Student: What is the target?

Tutor: An ARC6/PARC6 family protein from Romeriopsis navalis, possibly just one domain of it. The binder is a nanobody.

Student: These are the sequences, each numbered sequentially, with no antibody scheme.

Target: MNKATAQNVLQFWFAAKKAAFGPSHNTTKLAEILTEPRLSDWRSESIGAKQEALIIAYEHEMEVRAVEVDPDNPDQATITAFVREQRTYTKEDSPIDDRTDELVLNYSVVREAGQWKIKNW

Starting nanobody: DVQLQESGGGLVQAGGSLRLSCAASGSLFSFNTKGWWRQAPGKEREFVARINRIGITYLADSVKGRFTISIDSAENTLALQMNRLKPEDTAVYYCFAQSGTEYWGQGTQVTVSS

In silico complex, binder last:
Amino acid sequence: MNKATAQNVLQFWFAAKKAAFGPSHNTTKLAEILTEPRLSDWRSESIGAKQEALIIAYEHEMEVRAVEVDPDNPDQATITAFVREQRTYTKEDSPIDDRTDELVLNYSVVREAGQWKIKNW
Amino acid sequence: DVQLQESGGGLVQAGGSLRLSCAASGSLFSFNTKGWWRQAPGKEREFVARINRIGITYLADSVKGRFTISIDSAENTLALQMNRLKPEDTAVYYCFAQSGTEYWGQGTQVTVSS
Repeated sequence: MNKATAQNVLQFWFAAKKAAFGPSHNTTKLAEILTEPRLSDWRSESIGAKQEALIIAYEHEMEVRAVEVDPDNPDQATITAFVREQRTYTKEDSPIDDRTDELVLNYSVVREAGQWKIKNW
Repeated sequence: DVQLQESGGGLVQAGGSLRLSCAASGSLFSFNTKGWWRQAPGKEREFVARINRIGITYLADSVKGRFTISIDSAENTLALQMNRLKPEDTAVYYCFAQSGTEYWGQGTQVTVSS
């Protein structure tokens, strides 16, 4: 895994998140980029949001700062990234809040069947 | 077992500020809710602030506009920034996190002198 691959992994995650909390609440992309335990966690959040008619519009800026491959296992790595996340919350078609967070995150990633997935952060 | 430990309490004059931190032994992102409760002498424990997994925050009416809850992802700590403190904010503040099971810290004393 290099920085370009890590950037693509995180961009896929942001797209999956947008789909899961957008108008369709489509969770199918979550399984393409997440593994357990985060996959079950985020599926549950999307199901709950759909039940409450909650939509979250996301905007992301991201910079991969480091990629560390496990020296004993090339199928495991850590991505350190800066993430600026803007969220606009709409409930029952009415805007209710917006927030911006700037985070430094350490993503635990695993390669399964040739595909990198995020396990934890 | 998840362990929560508060820090940052102390004595401060009215109008001052304090920042409480709660260190967690596991990732804070694994909890569906986490936050702060407080208990003043002779009173029942009361809700102060919480944040859920998707980033929605809730604050008690008595602290809105003065307190802010946040996560420091680099340090894996839950923070409560307390501004414009009043003597009525004097209490033991407890860190709280939940993912099915409830986890509580030991508490940290905040004392606001007039």

Where is the site?

Tutor: It spans target helices bearing Phe21, Asp41, Trp42 and Glu45, strands bearing Ile56, Tyr89 and Leu105, and Trp121 in a loop. The nanobody approaches mainly with CDR1 and CDR2. Every structure and binding effect here is a computed estimate, plausible but unmeasured.

Student: The first round substitutes Phe29Tyr in the nanobody's CDR1. What happens?

Tutor: It is expected to hurt. Phe29 rests against the target's Leu105 and Trp121, whereas the tyrosine variant has no reliable placement. Perhaps this arrangement accommodates the added hydroxyl poorly. The starting design remains the parent, our best so far.

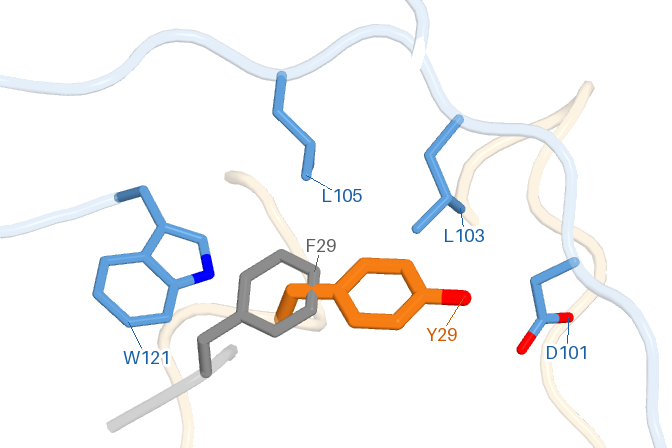
Phe29Tyr near Leu105 and Trp121, with the old side chain gray, the new one orange and target residues blue. Only one of the repeated predictions is pictured each time, with dashes for its possible hydrogen bonds; some don't hold up in repeat predictions, and the text doesn't count them.

Student: And Ile54Phe, in CDR2?

Tutor: Predicted binding is much weaker. Ile54 nestles among the target's Phe21, Glu45 and Ile56, and its backbone hydrogen-bonds to target Tyr89. With phenylalanine the docking becomes uncertain, suggesting that a rigid ring is too bulky there.

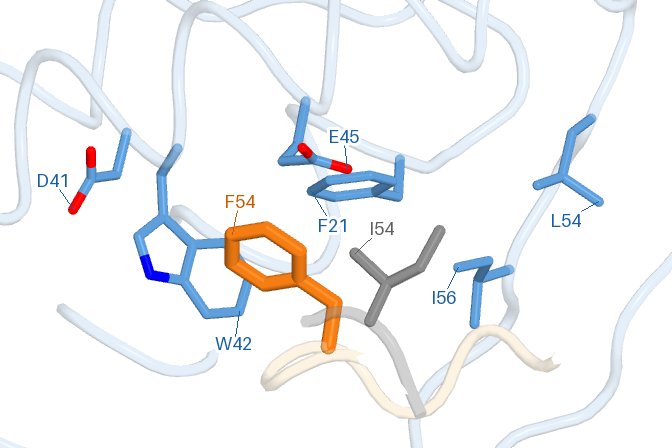
Ile54Phe among the target's Phe21, Trp42, Glu45 and Ile56.

Student: What about Asn32Leu in CDR1 with Arg53Pro in CDR2?

Tutor: The pair is computed to be unfavorable. Asn32 has no consistent partner, but Arg53 lies against the target's Trp42 and forms salt bridges with its Asp41 and Glu45. No dependable complex emerges. Proline removes the charge and constrains the backbone, though either substitution could be responsible.

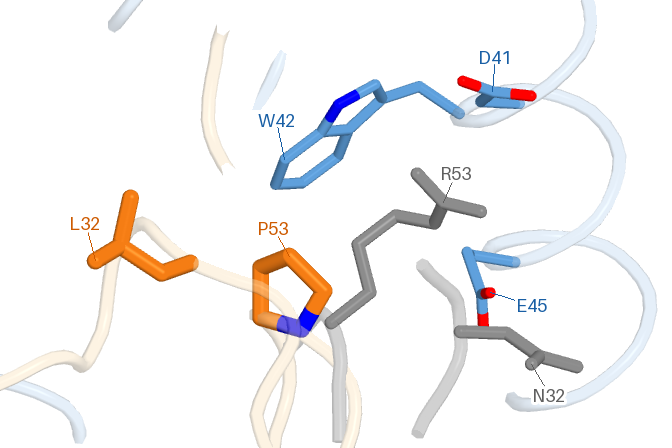
Arg53Pro and Asn32Leu near the target's Asp41, Trp42 and Glu45.

Student: Asn32Gly by itself?

Tutor: That is expected to hurt, and the binder's position becomes doubtful. Asn32 has no stable contact to lose, so the contacts don't explain it.

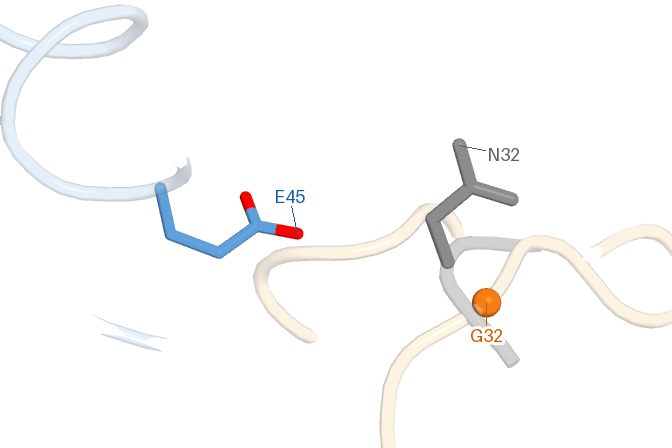
Asn32Gly overlaid near the target's Glu45.

Student: Asn32Lys?

Tutor: Predicted binding is weaker. Lysine might seem to suit the target's nearby acidic residues, but no clear binding mode appears, again for no evident reason.

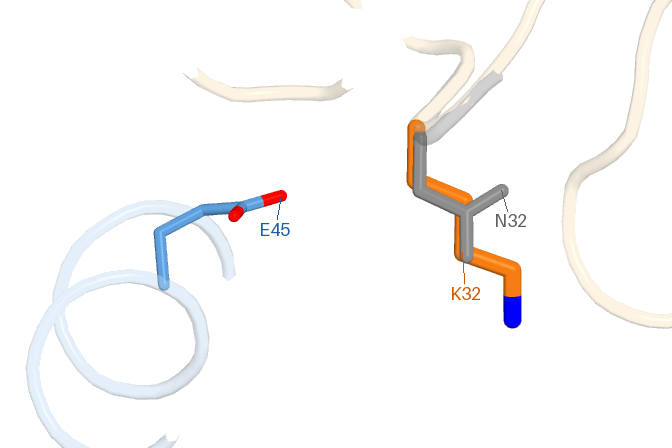
Asn32Lys overlaid near the target's Glu45.

Student: How does Phe29Trp fare?

Tutor: It is computed to be unfavorable. Phenylalanine's fit against the target's Leu105 and Trp121 gives way to an uncertain placement. More aromatic surface alone seems not to suit this patch.

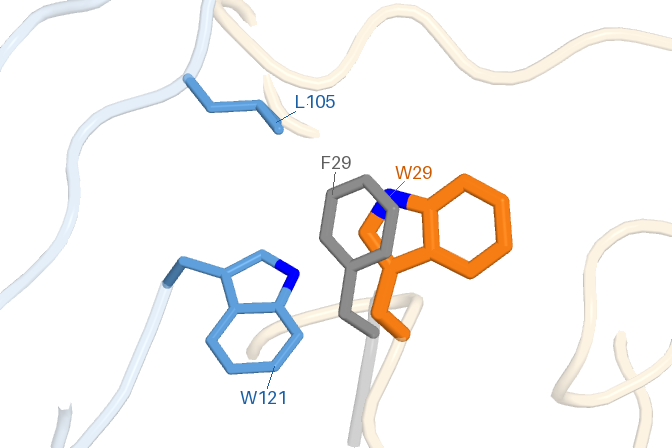
Phe29Trp overlaid beside the target's Leu105 and Trp121.

Student: Next come Arg53Lys, Ile54Gln and Thr57Pro, all in CDR2.

Tutor: Predicted binding is about the same, so the parent stays. The nanobody docks differently, though. Lys53 leaves arginine's partners for a salt bridge with the target's Glu52, close to the like charge of its Lys91. Gln54 only grazes target Gln51, and Pro57 loses threonine's hydrogen bond to target Arg99. This says little about what the original site tolerates.

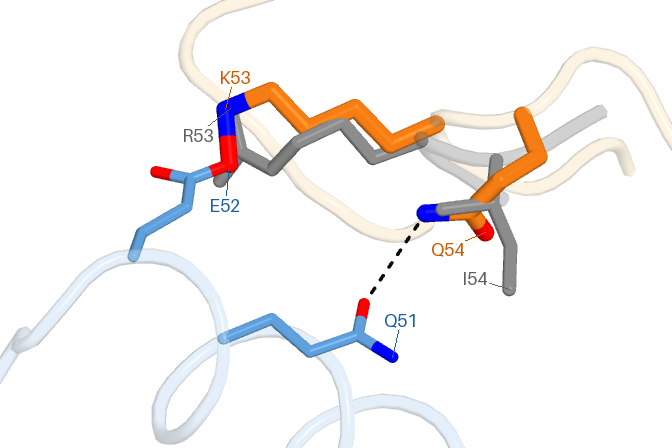
Arg53Lys and Ile54Gln overlaid near the target's Gln51 and Glu52.

Student: What does Ser30Gly do in CDR1?

Tutor: It is expected to help, and joins the parent. Both residues merely brush the target's Arg38, so the contacts offer no explanation. Glycine may let the loop settle more comfortably.

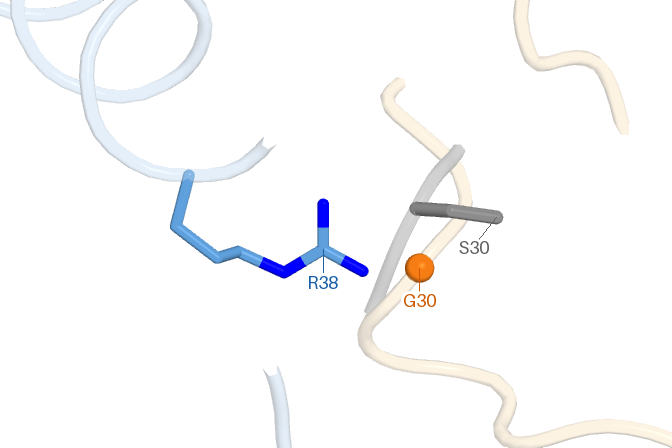
Ser30Gly beside the target's Arg38.

Student: Then Gly30Glu, with Arg53Asn and Ile56Glu in CDR2?

Tutor: Together they are computed to be strongly unfavorable, with no trustworthy docking. In the parent, Gly30 skims the target's Arg38, Arg53 makes its salt bridges, and Ile56 leans on target Tyr89. Removing a positive charge and adding two negative ones near the target's Asp41 and Glu45 could cause repulsion, but the individual effects can't be separated.

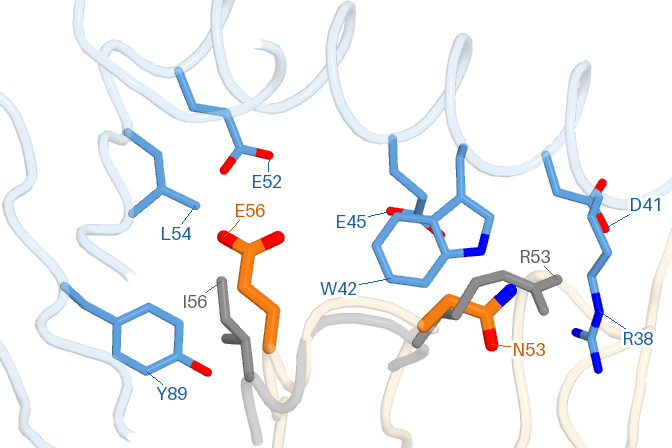
Arg53Asn and Ile56Glu near the target's Asp41, Glu45, Leu54 and Tyr89.

Student: What about Phe29Tyr, Gly30Ser and Arg53Phe together?

Tutor: Predicted binding is stronger, and this becomes the parent. The nanobody shifts on the target. Tyr29 keeps Leu105 and Trp121, adds Leu103, and hydrogen-bonds to Lys17 and Glu85. The restored Ser30 sits against Trp121 and hydrogen-bonds to its backbone, while its own backbone bonds to Arg38. Phe53 covers Asp41, Trp42 and Glu45, giving up arginine's salt bridges but also its like-charge approach to Arg38. Elsewhere, the binder's Asn32 gains hydrogen bonds to Arg38 and Asp41, and its Ile56 reaches target Leu54.

This variant differs from the first round's only by Arg53Phe, so Phe53 is predicted to help when Tyr29 is present. The shift may give the hydroxyl its polar partners.

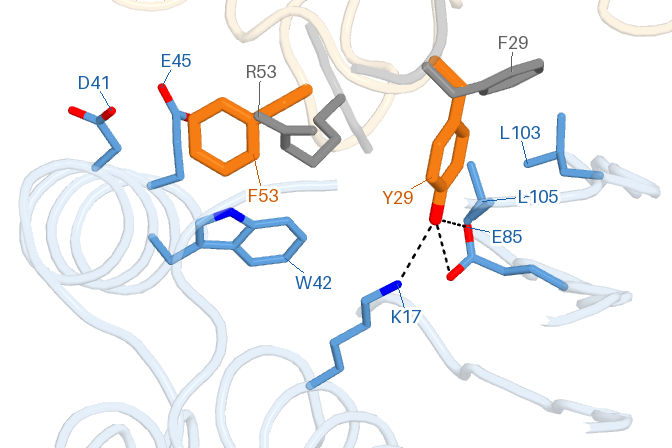
Phe29Tyr and Arg53Phe overlaid among the target's Lys17, Trp42, Glu85 and Leu105.

Student: On that parent, Ile54Phe with Ile56Leu?

Tutor: They are expected to hurt greatly. The binder's Ile54 now touches the target's Phe21, Trp42 and Ile56, while its own Ile56 meets Leu54 and Tyr89. The variant finds no convincing placement. Given its earlier result alone, Phe54 is the likelier cause.

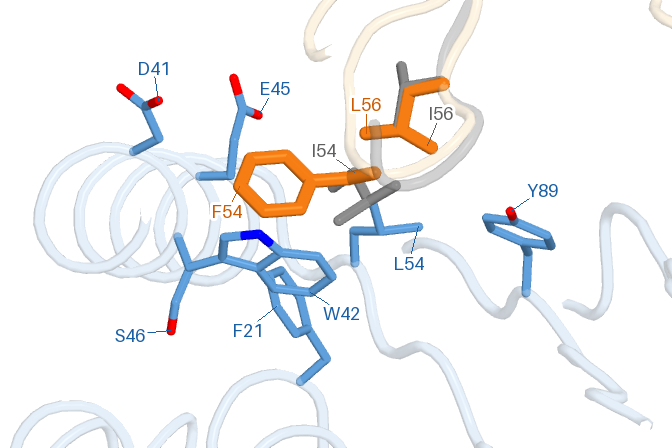
Ile54Phe and Ile56Leu overlaid near the target's Phe21, Trp42, Leu54 and Tyr89.

Student: Ile54Phe with Ser99Gly, in CDR3?

Tutor: Predicted binding is far weaker, and the complex is poorly defined. Ser99 has no regular partner, so suspicion again falls on crowding in Ile54's hydrophobic niche.

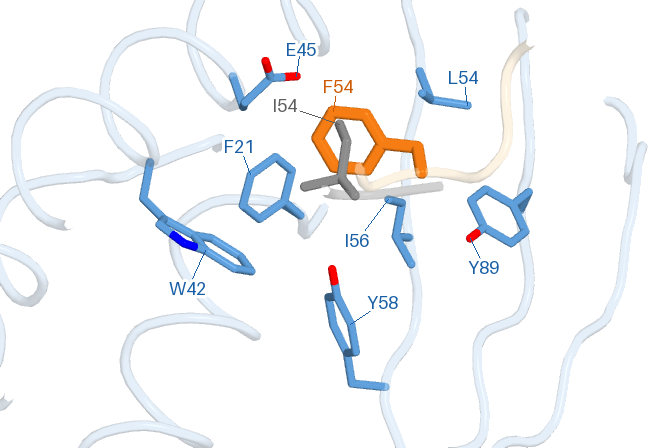
Ile54Phe among the target's Phe21, Trp42, Ile56 and Tyr58.

Student: Thr57Ser in CDR2 with Gln98Glu in CDR3?

Tutor: The pair is computed to be favorable, and both pass into the parent. Thr57 only just reaches the target's Arg99, and Ser57 has no lasting contact. Neither does binder residue 98, before or after. The contacts explain neither the gain nor which substitution supplies it.

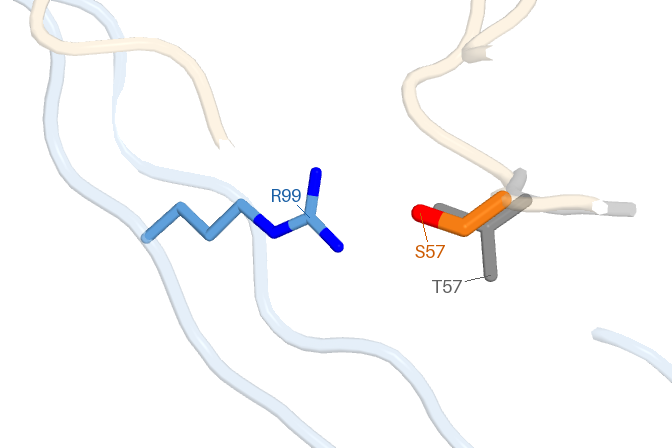
Thr57Ser near the target's Arg99.

Student: Now Asn32Ile, Ile54Arg and Ser57Val?

Tutor: That combination is expected to hurt badly, leaving the docking unresolved. Ser57 has no contact to lose, but isoleucine cannot replace Asn32's hydrogen bond to target Arg38, and arginine brings a long, charged chain into Ile54's largely hydrophobic niche. Either could contribute.

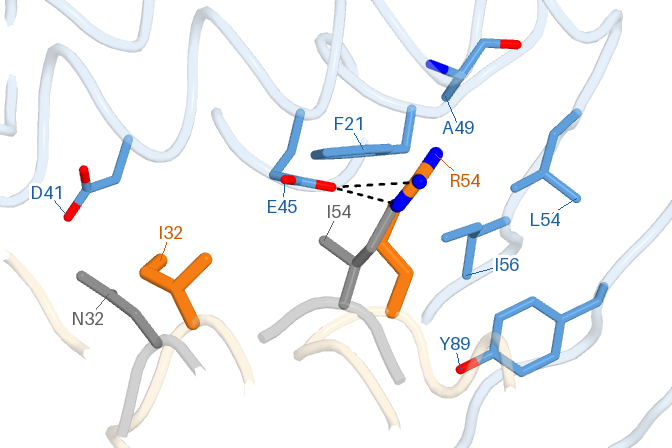
Ile54Arg and Asn32Ile near the target's Phe21, Asp41, Glu45 and Ile56.

Student: And Ile54Phe with Ser99Gly on the current parent?

Tutor: It is computed to be highly unfavorable here too, without a credible placement. Ser99 makes only glancing contact with target Arg38, whereas Ile54 is enclosed by the target's Phe21, Trp42, Glu45 and Ile56. The ring probably still doesn't fit.

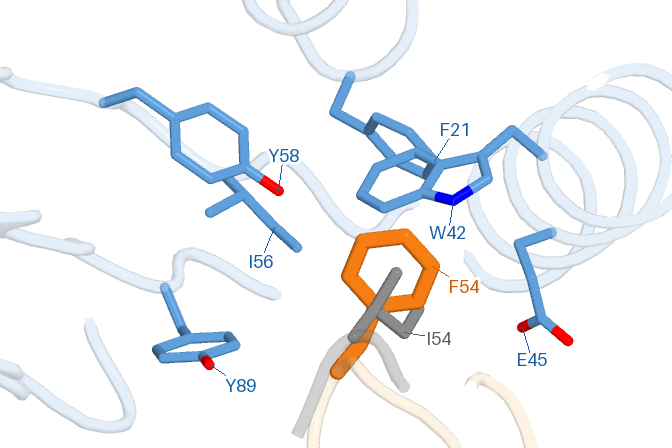
Ile54Phe among the target's Phe21, Trp42, Glu45 and Ile56.

Student: Asn32Arg with Ile56Leu?

Tutor: Predicted binding is essentially unchanged, so the parent stays. Arg32 trades asparagine's hydrogen bond to the target's Arg38 for a salt bridge with its Asp41. Leu56 keeps isoleucine's contacts with target Leu54 and Tyr89. Both look tolerated, although opposing effects could cancel.

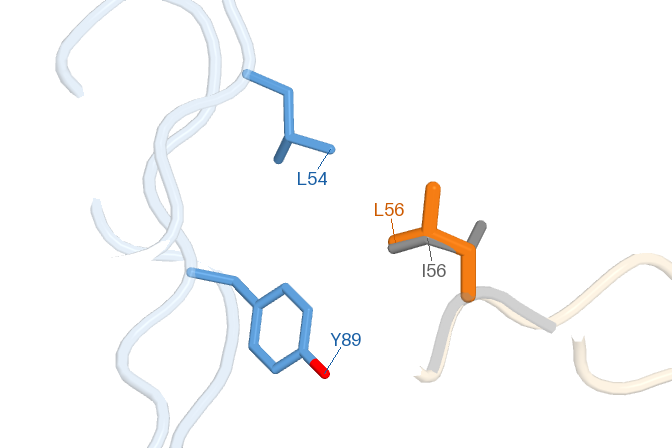
Ile56Leu against the target's Leu54 and Tyr89.

Student: Which design is best overall?

Tutor: The one carrying Phe29Tyr, Arg53Phe, Thr57Ser and Gln98Glu, with serine back at position 30. Its predicted binding is much stronger than the starting design's, and its interface is modelled with confidence.

Final nanobody: DVQLQESGGGLVQAGGSLRLSCAASGSLYSFNTKGWWRQAPGKEREFVARINFIGISYLADSVKGRFTISIDSAENTLALQMNRLKPEDTAVYYCFAESGTEYWGQGTQVTVSS

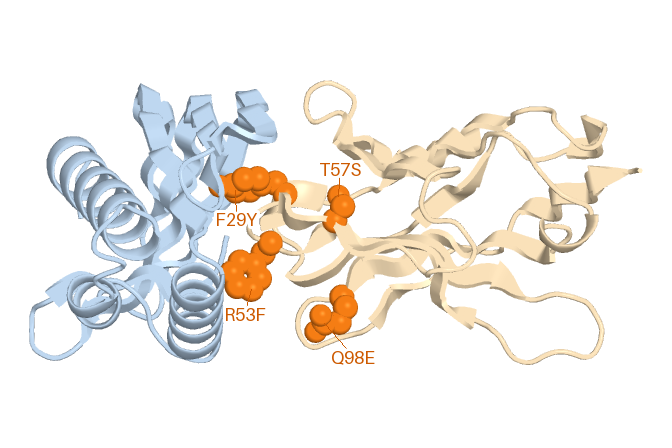
The final complex, with the target pale blue, the binder pale orange and side chains that differ from the start as orange spheres.

Student: So what does this target want from a binder?

Tutor: The predictions favor two hydrophobic anchoring regions edged with hydrogen bonds. In CDR1, Tyr29 lays its ring against the target's Leu103, Leu105 and Trp121 and bonds to Lys17 and Glu85. Small, polar Ser30 and Asn32 engage target Arg38, with Ser30 also holding Trp121.

In CDR2, they favor aromatic Phe53 over the target's Asp41, Trp42 and Glu45, paired with Tyr29. Beside it belong compact Ile54, against target Phe21, Trp42 and Ile56, and an aliphatic residue at 56, against target Leu54 and Tyr89. The backbones of binder residues 54 and 55 bond to target Tyr89 and Arg99, and framework Ser73 bonds to target Asp101. Ser57 and Glu98 are favored together, for unclear reasons.

Above all, the predictions argue against phenylalanine at 54. They also disfavor enlarging Phe29 on its own, and glycine or lysine at 32 in the starting design. Arginine at 54, proline or asparagine at 53, and glutamate at 30 or 56 are suspect, though seen only in combinations.